# Designing a minibinder for an ImmA/IrrE family metallo-endopeptidase

The starting design is a helical minibinder of 82 residues, set against an ImmA/IrrE family metallo-endopeptidase from Lacticaseibacillus. All structures and binding outcomes here are computed predictions, not laboratory measurements.

Target: MENDDYLTRIINYGLDHGVGVQTTSELSPYTPCGSNPATHMIVINHNWHIHRQIPYQAAHEIAHVLHEDPGVVYFHIPTAKRGIEAEANRSAIDILAPMYFDEVEPEDANIDEFLDAFAIPSYMYDVTYNAVRKFYENC

Starting design: NLVRPFEELEKEAEDLLERAESSPNATKSMIGVAQFLLDNVRTLKDKLMKNLDDEEKVQELFESLGMVEQALNEIKEKFEQQ

The binder's second helix lies across the target's strands and reaches the target loop at P70 to V72. Its third helix touches target Y74 and the target loop at E26 to T31. Each mutant is built from and compared with the reference, the best design so far, initially the starting design.

## L37Y, L44Q, V68Y and E74L

Problem: Binder L37 and V68 graze target Y74, binder L44 rests on target V72, and binder E74 hydrogen-bonds to target S28 and T31. In which direction do these mutations push predicted binding?

Solution: Sharply downward, with no reliable pose. Leucine cannot make glutamate's hydrogen bonds, a plausible cause, though the other mutations may contribute.

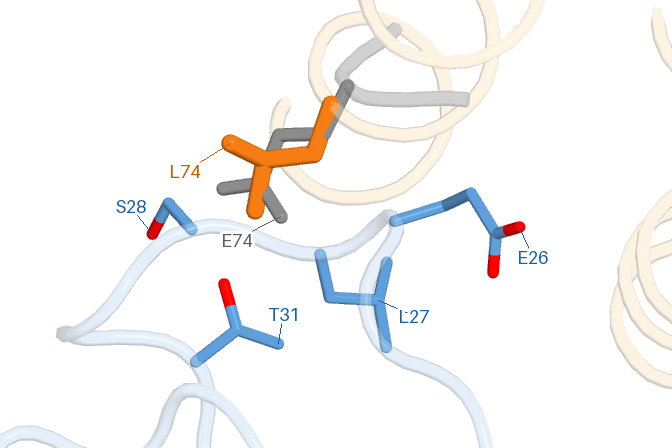
E74L overlaid on the reference pose near target S28 and T31, with the old side chain gray, the new one orange and target residues blue. Dashes in these pictures mark polar contacts in a single prediction; the discussion ignores those that don't recur across predictions.

## F36D, L44A, A71D and I75V

Problem: Binder F36 packs against target S35, M41, I42 and V43. Binder L44 meets target V72, while binder A71 grazes and I75 contacts target L27. Is there any binding penalty from these mutations?

Solution: Yes, a heavy one is predicted, and the pose is uncertain. Trimming hydrophobic side chains and placing charges against nonpolar surface could both hurt.

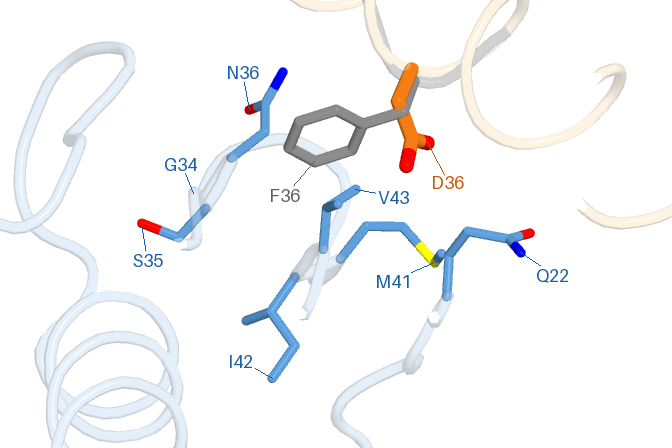
F36D overlaid on the reference pose near target M41, I42 and V43.

## E74S

Problem: Binder E74 hydrogen-bonds to target T31 and to both backbone and side chain of target S28. Is E74S a stronger or weaker binder than the reference?

Solution: A much weaker one, by prediction, with no dependable pose. Serine is polar, but probably too short to replace the carboxylate at this loop.

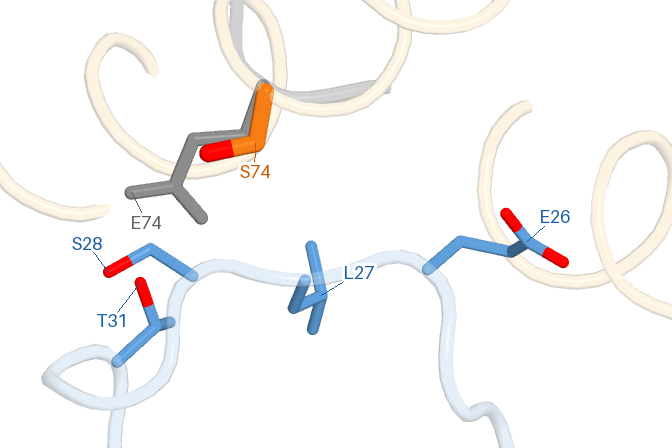
E74S beside target S28 and T31.

## L37A, L44G, E74D and K78H

Problem: Binder L37 grazes target Y74, binder L44 touches target V72, binder E74 holds target S28 and T31, and binder K78 leans on target E26. Would these mutations make the complex more or less stable?

Solution: Far less stable, as modelled. Binder D74 still bonds to target T31 and the S28 backbone, and binder H78 still meets target E26. However, binder A37 and G44 make no lasting contact, and binder I75 leaves target E26 and L27. Lost packing and a helix-weakening glycine are possible causes.

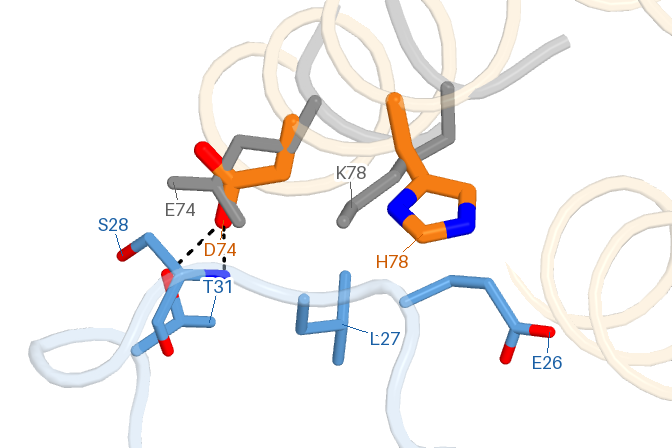
E74D and K78H beside target E26, S28 and T31.

## S29H, K47I, S64W and A71Y

Problem: Binder S29 hydrogen-bonds to target E26, and binder K47 lies against target P70 and G71. Binder S64 brushes target V72, and binder A71 brushes target L27, T31 and Y74. Is this mutant likely to gain or lose affinity?

Solution: It is predicted to lose a great deal. Binder H29 switches to target Q22 and T23, and binder I47 hardly reaches the target. Binder W64 covers target P70 to V72, while binder Y71 packs on target L27 and T31 and bonds to the backbone of target P32 and G34. These added contacts do not explain the loss.

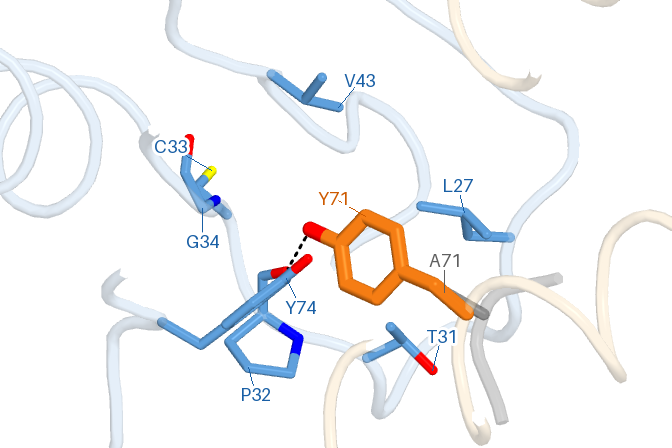
A71Y among target L27, T31, P32 and G34.

## L44F

Problem: Binder L44 rests on target V72. What happens to binding with L44F?

Solution: Predicted binding deteriorates. The ring settles on target V73 instead, and although binder F36 gains contact with target N36, binder T43 loses its hydrogen bond there. Phenylalanine seems to fit this spot less well than leucine.

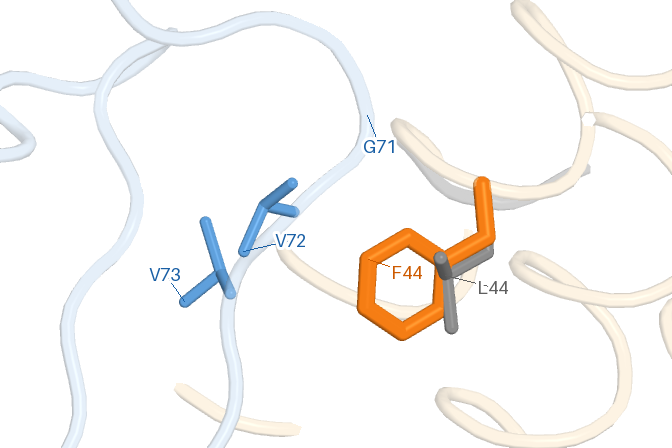
L44F beside target V72 and V73.

## S29Y, M30K, F36Y and N40W

Problem: Binder S29 and M30 contact target E26, binder F36 covers target M41 to V43, and binder N40 hydrogen-bonds to target N36. Which way do these mutations move predicted binding?

Solution: Far downward, leaving no credible pose. Large rings replacing small hydrogen-bonding residues may crowd the interface, but no single cause is isolated.

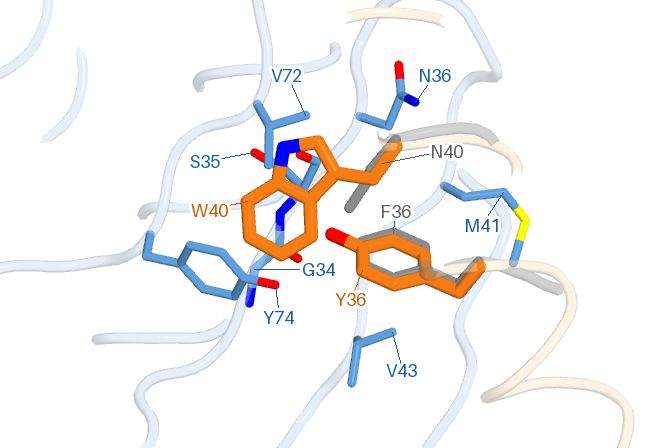
F36Y and N40W overlaid on the reference pose near target N36, M41 and V72.

## N40L

Problem: Binder N40 hydrogen-bonds to target N36 and touches target V72. Does N40L carry a binding penalty?

Solution: Yes, a large predicted one. Leucine touches target N36 but cannot hydrogen-bond to it. Binder positions 40 and 44 both lose target V72, and binder D39 loses target T39. Since the two side chains are similar in size, the amide probably matters.

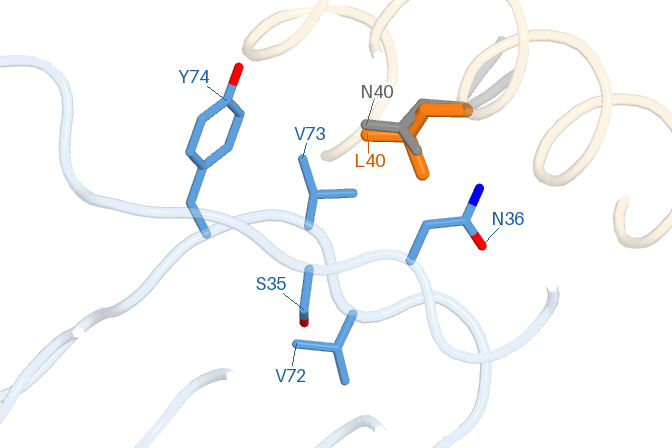
N40L beside target N36 and V72.

## V33Y

Problem: Binder V33 packs against target T24. Which better describes V33Y, a stronger binder or a weaker one?

Solution: A far weaker one in the prediction, without a trustworthy pose. The space over this target strand probably cannot accommodate tyrosine.

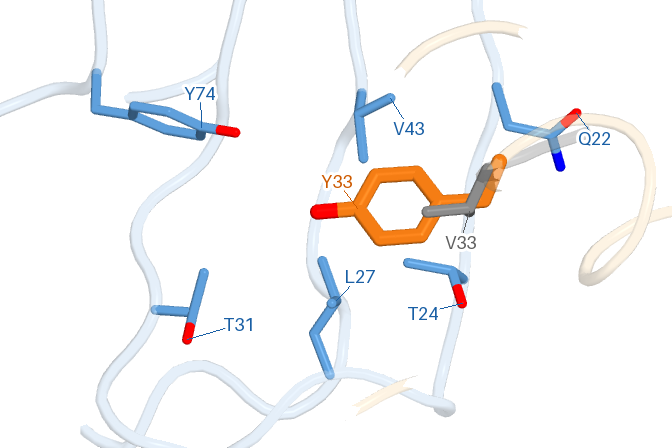
V33Y overlaid on the reference pose near target Q22, T24 and L27.

## E8D, A20L, K47H and E55P

Problem: Binder K47 lies against target P70 and G71, while binder E8, A20 and E55 have no persistent target contact. With these mutations, is the complex more or less stable?

Solution: More stable, as computed, so this mutant becomes the reference and all four mutations carry forward. Binder H47 packs on target P70, binder V33 gains target L27, and the other mutated residues remain off the interface. Histidine may suit the proline ring, or the distant changes may steady the binder's fold; their effects cannot be separated.

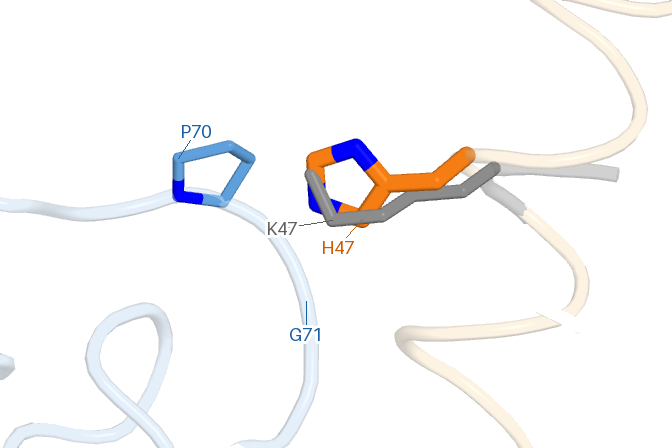
K47H beside target P70 and G71.

## E74I

Problem: Binder E74 still hydrogen-bonds to target S28 and T31. Is E74I likely to gain or lose affinity?

Solution: A large loss is expected. Isoleucine packs against target L27 and S28, but the hydrogen bonds vanish, as does that between binder S29 and target E26. Nonpolar contact apparently cannot replace polar anchoring here.

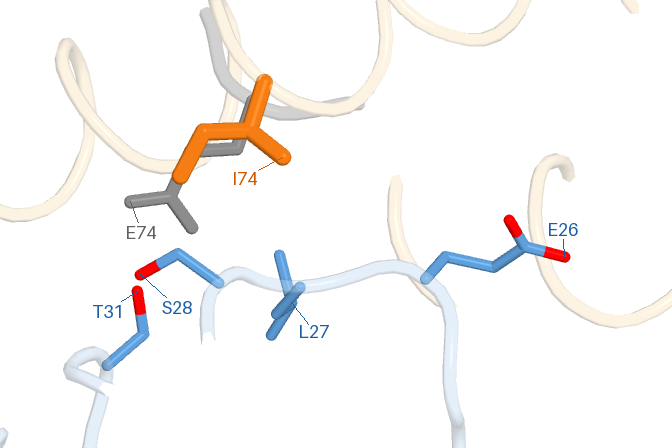
E74I beside target L27, S28 and T31.

## F36I

Problem: Binder F36 covers target S35, M41, I42 and V43. How does binding respond to F36I?

Solution: Predicted binding stays about level, and the reference is unchanged. Isoleucine keeps target M41 and V43 and reaches target Q22 in place of S35 and I42, while nearby contacts reshuffle. Hydrophobic coverage seems to matter more than aromaticity.

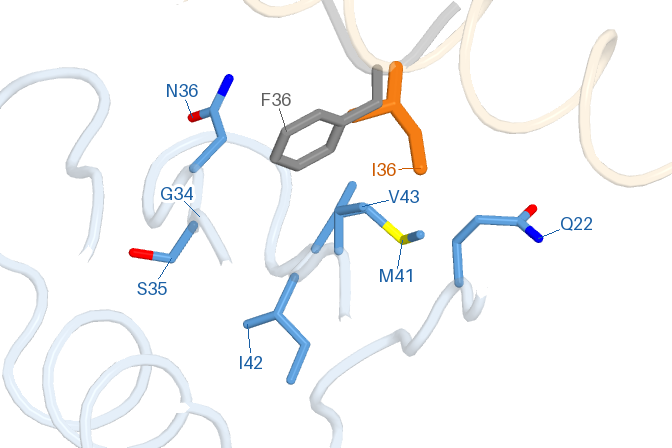
F36I beside target Q22, M41 and V43.

## S64H, V68L, E74G and I75L

Problem: In this reference, binder S64 bonds to the backbone of target V72, and binder V68 packs on target Y74. Binder E74 holds target S28 and T31, and binder I75 meets target E26 and L27. Where do these mutations push predicted binding?

Solution: Steeply downward. Binder H64 and L68 reach target V73, but binder G74 loses contact and L75 only grazes target E26. Binder K78 gains a salt bridge to target E26, while binder T27 and S29 lose their hydrogen bonds to it. The weakened hold on this loop is a likely cause.

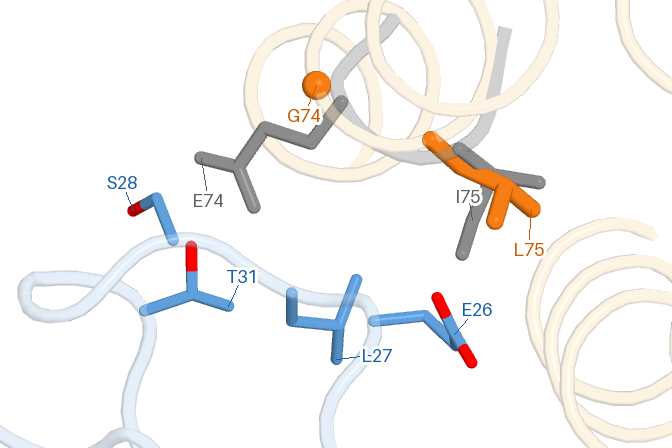
E74G and I75L near target E26, L27 and S28.

## S29H, D39Q, M67V and I75L

Problem: Binder S29 now hydrogen-bonds to target T23, T24 and E26. Binder D39 touches target T39, binder M67 meets target Y74, and binder I75 meets target E26 and L27. Do these mutations cost any binding?

Solution: Yes, the predicted cost is severe, and no convincing pose emerges. Histidine may be too large for serine's niche, though it is not tested alone.

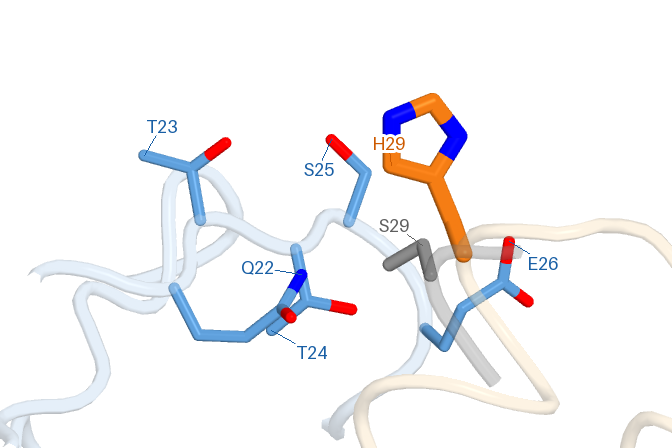
S29H beside target T23, T24 and E26.

## M30P, N40F, A71G and E74K

Problem: Binder M30 touches target E26, and binder A71 now packs on target Y74. Binder N40 bonds to target N36, and binder E74 to target S28 and T31. Is this mutant a stronger or weaker binder?

Solution: Much weaker, by prediction, with its placement unresolved. Both polar anchors are replaced, and proline and glycine may also unsettle the helices.

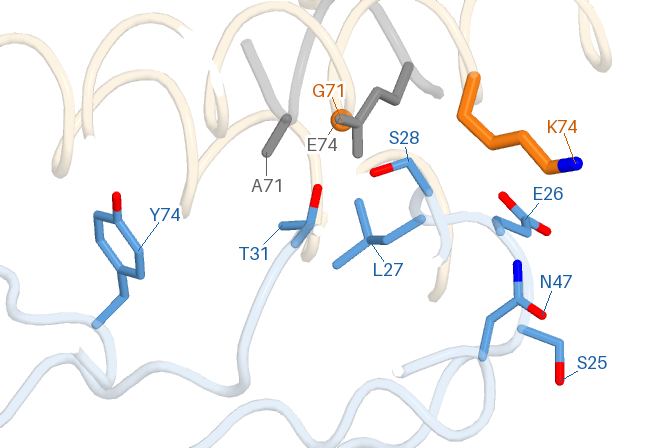
E74K and A71G near target S28, T31 and Y74.

## A71M

Problem: Binder A71 rests against target Y74. Would A71M make the complex more or less stable?

Solution: More stable in the model, and A71M joins the reference. Methionine spans target L27, T31 and Y74. Binder N40 gains a hydrogen bond to target Y74, binder Q70 gains one to target T31, and binder M67 reaches target P32, although binder V33 leaves target L27. The flexible, nonpolar chain probably fills space that alanine leaves empty.

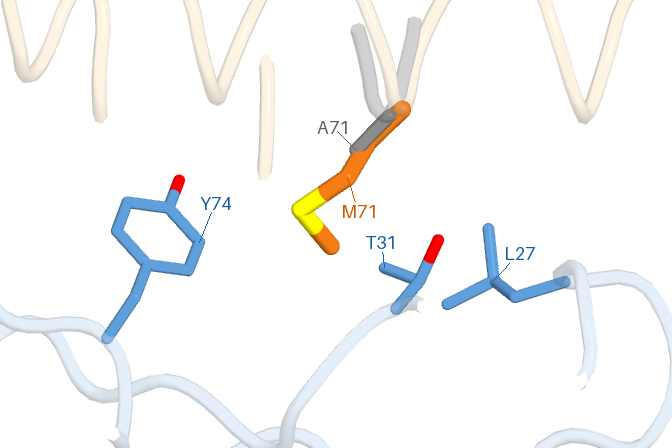
A71M among target L27, T31 and Y74.

## S29Y, G32H, S64M and V68D

Problem: Binder S29 contacts target T24 and E26, and binder G32 skims target Q22. Binder S64 brushes and V68 packs against target Y74. Should this mutant gain or lose affinity?

Solution: It is predicted to lose heavily, and no firm pose is found. Bulk near the target strand could clash, and aspartate is an unlikely partner for a tyrosine ring.

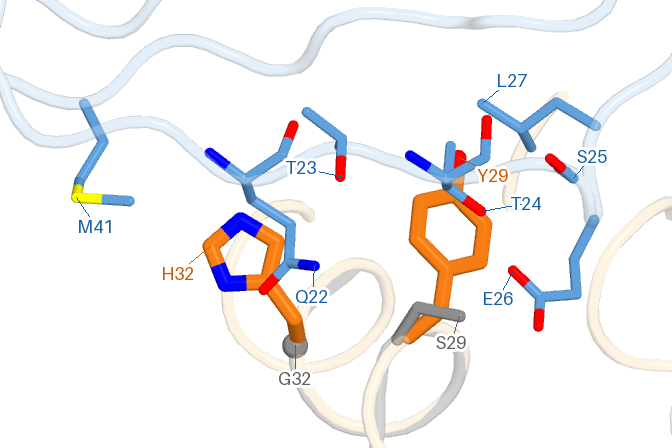
S29Y and G32H overlaid on the reference pose near target Q22, T24 and E26.

## V33L, F36H, V68I and E74K

Problem: Binder V33 meets target T24, binder F36 covers target M41 to V43, binder V68 touches target Y74, and binder E74 bonds to target S28 and T31. What happens to binding with these mutations?

Solution: Predicted binding deteriorates greatly, with no reliable pose. Losing the glutamate could suffice, judging from the single mutants, though histidine may also suit the hydrophobic patch poorly.

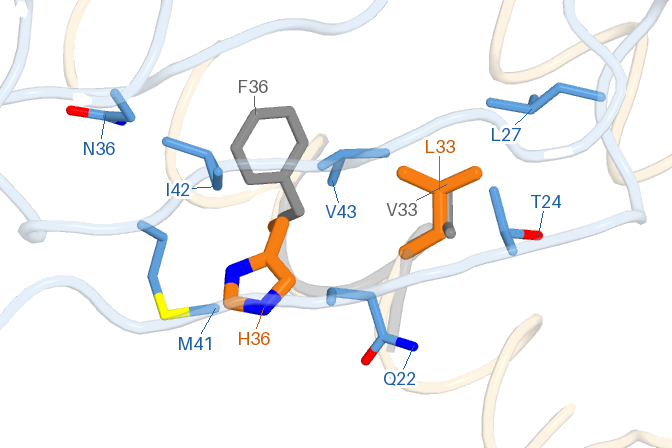
F36H and V33L overlaid on the reference pose near target T24, M41 and V43.

## What this target wants from a binder

The best design carries E8D, A20L, K47H, E55P and A71M. Its predicted binding is far better than the starting design's, and its interface is modelled with confidence.

Final design: NLVRPFEDLEKEAEDLLERLESSPNATKSMIGVAQFLLDNVRTLKDHLMKNLDDPEKVQELFESLGMVEQMLNEIKEKFEQQ

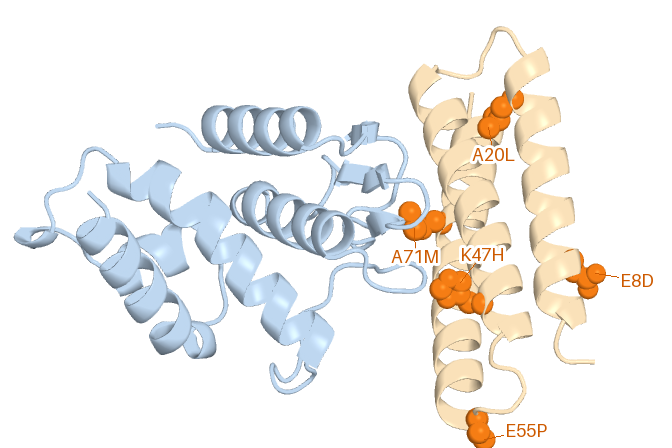
The final complex, with the target pale blue, the binder pale orange and side chains that differ from the start as orange spheres.

The predictions favor two polar anchors: binder E74 for target S28 and T31, and binder N40 for target N36. Every mutant replacing either fares far worse.

They also favor well-fitted nonpolar side chains: methionine at binder position 71 against target L27, T31 and Y74, phenylalanine or isoleucine at binder position 36 over target M41 and V43, and leucine at binder position 44 against target V72. Compact binder V33 suits target T24. With less direct evidence, they favor binder S29 and I75 near target E26, and binder H47 against target P70.

The changes to avoid are nonpolar replacements for the anchors, serine at binder position 74, tyrosine at binder position 33 and phenylalanine at binder position 44. Added bulk helps predicted binding where there appears to be room, but extra contacts alone do not ensure a gain.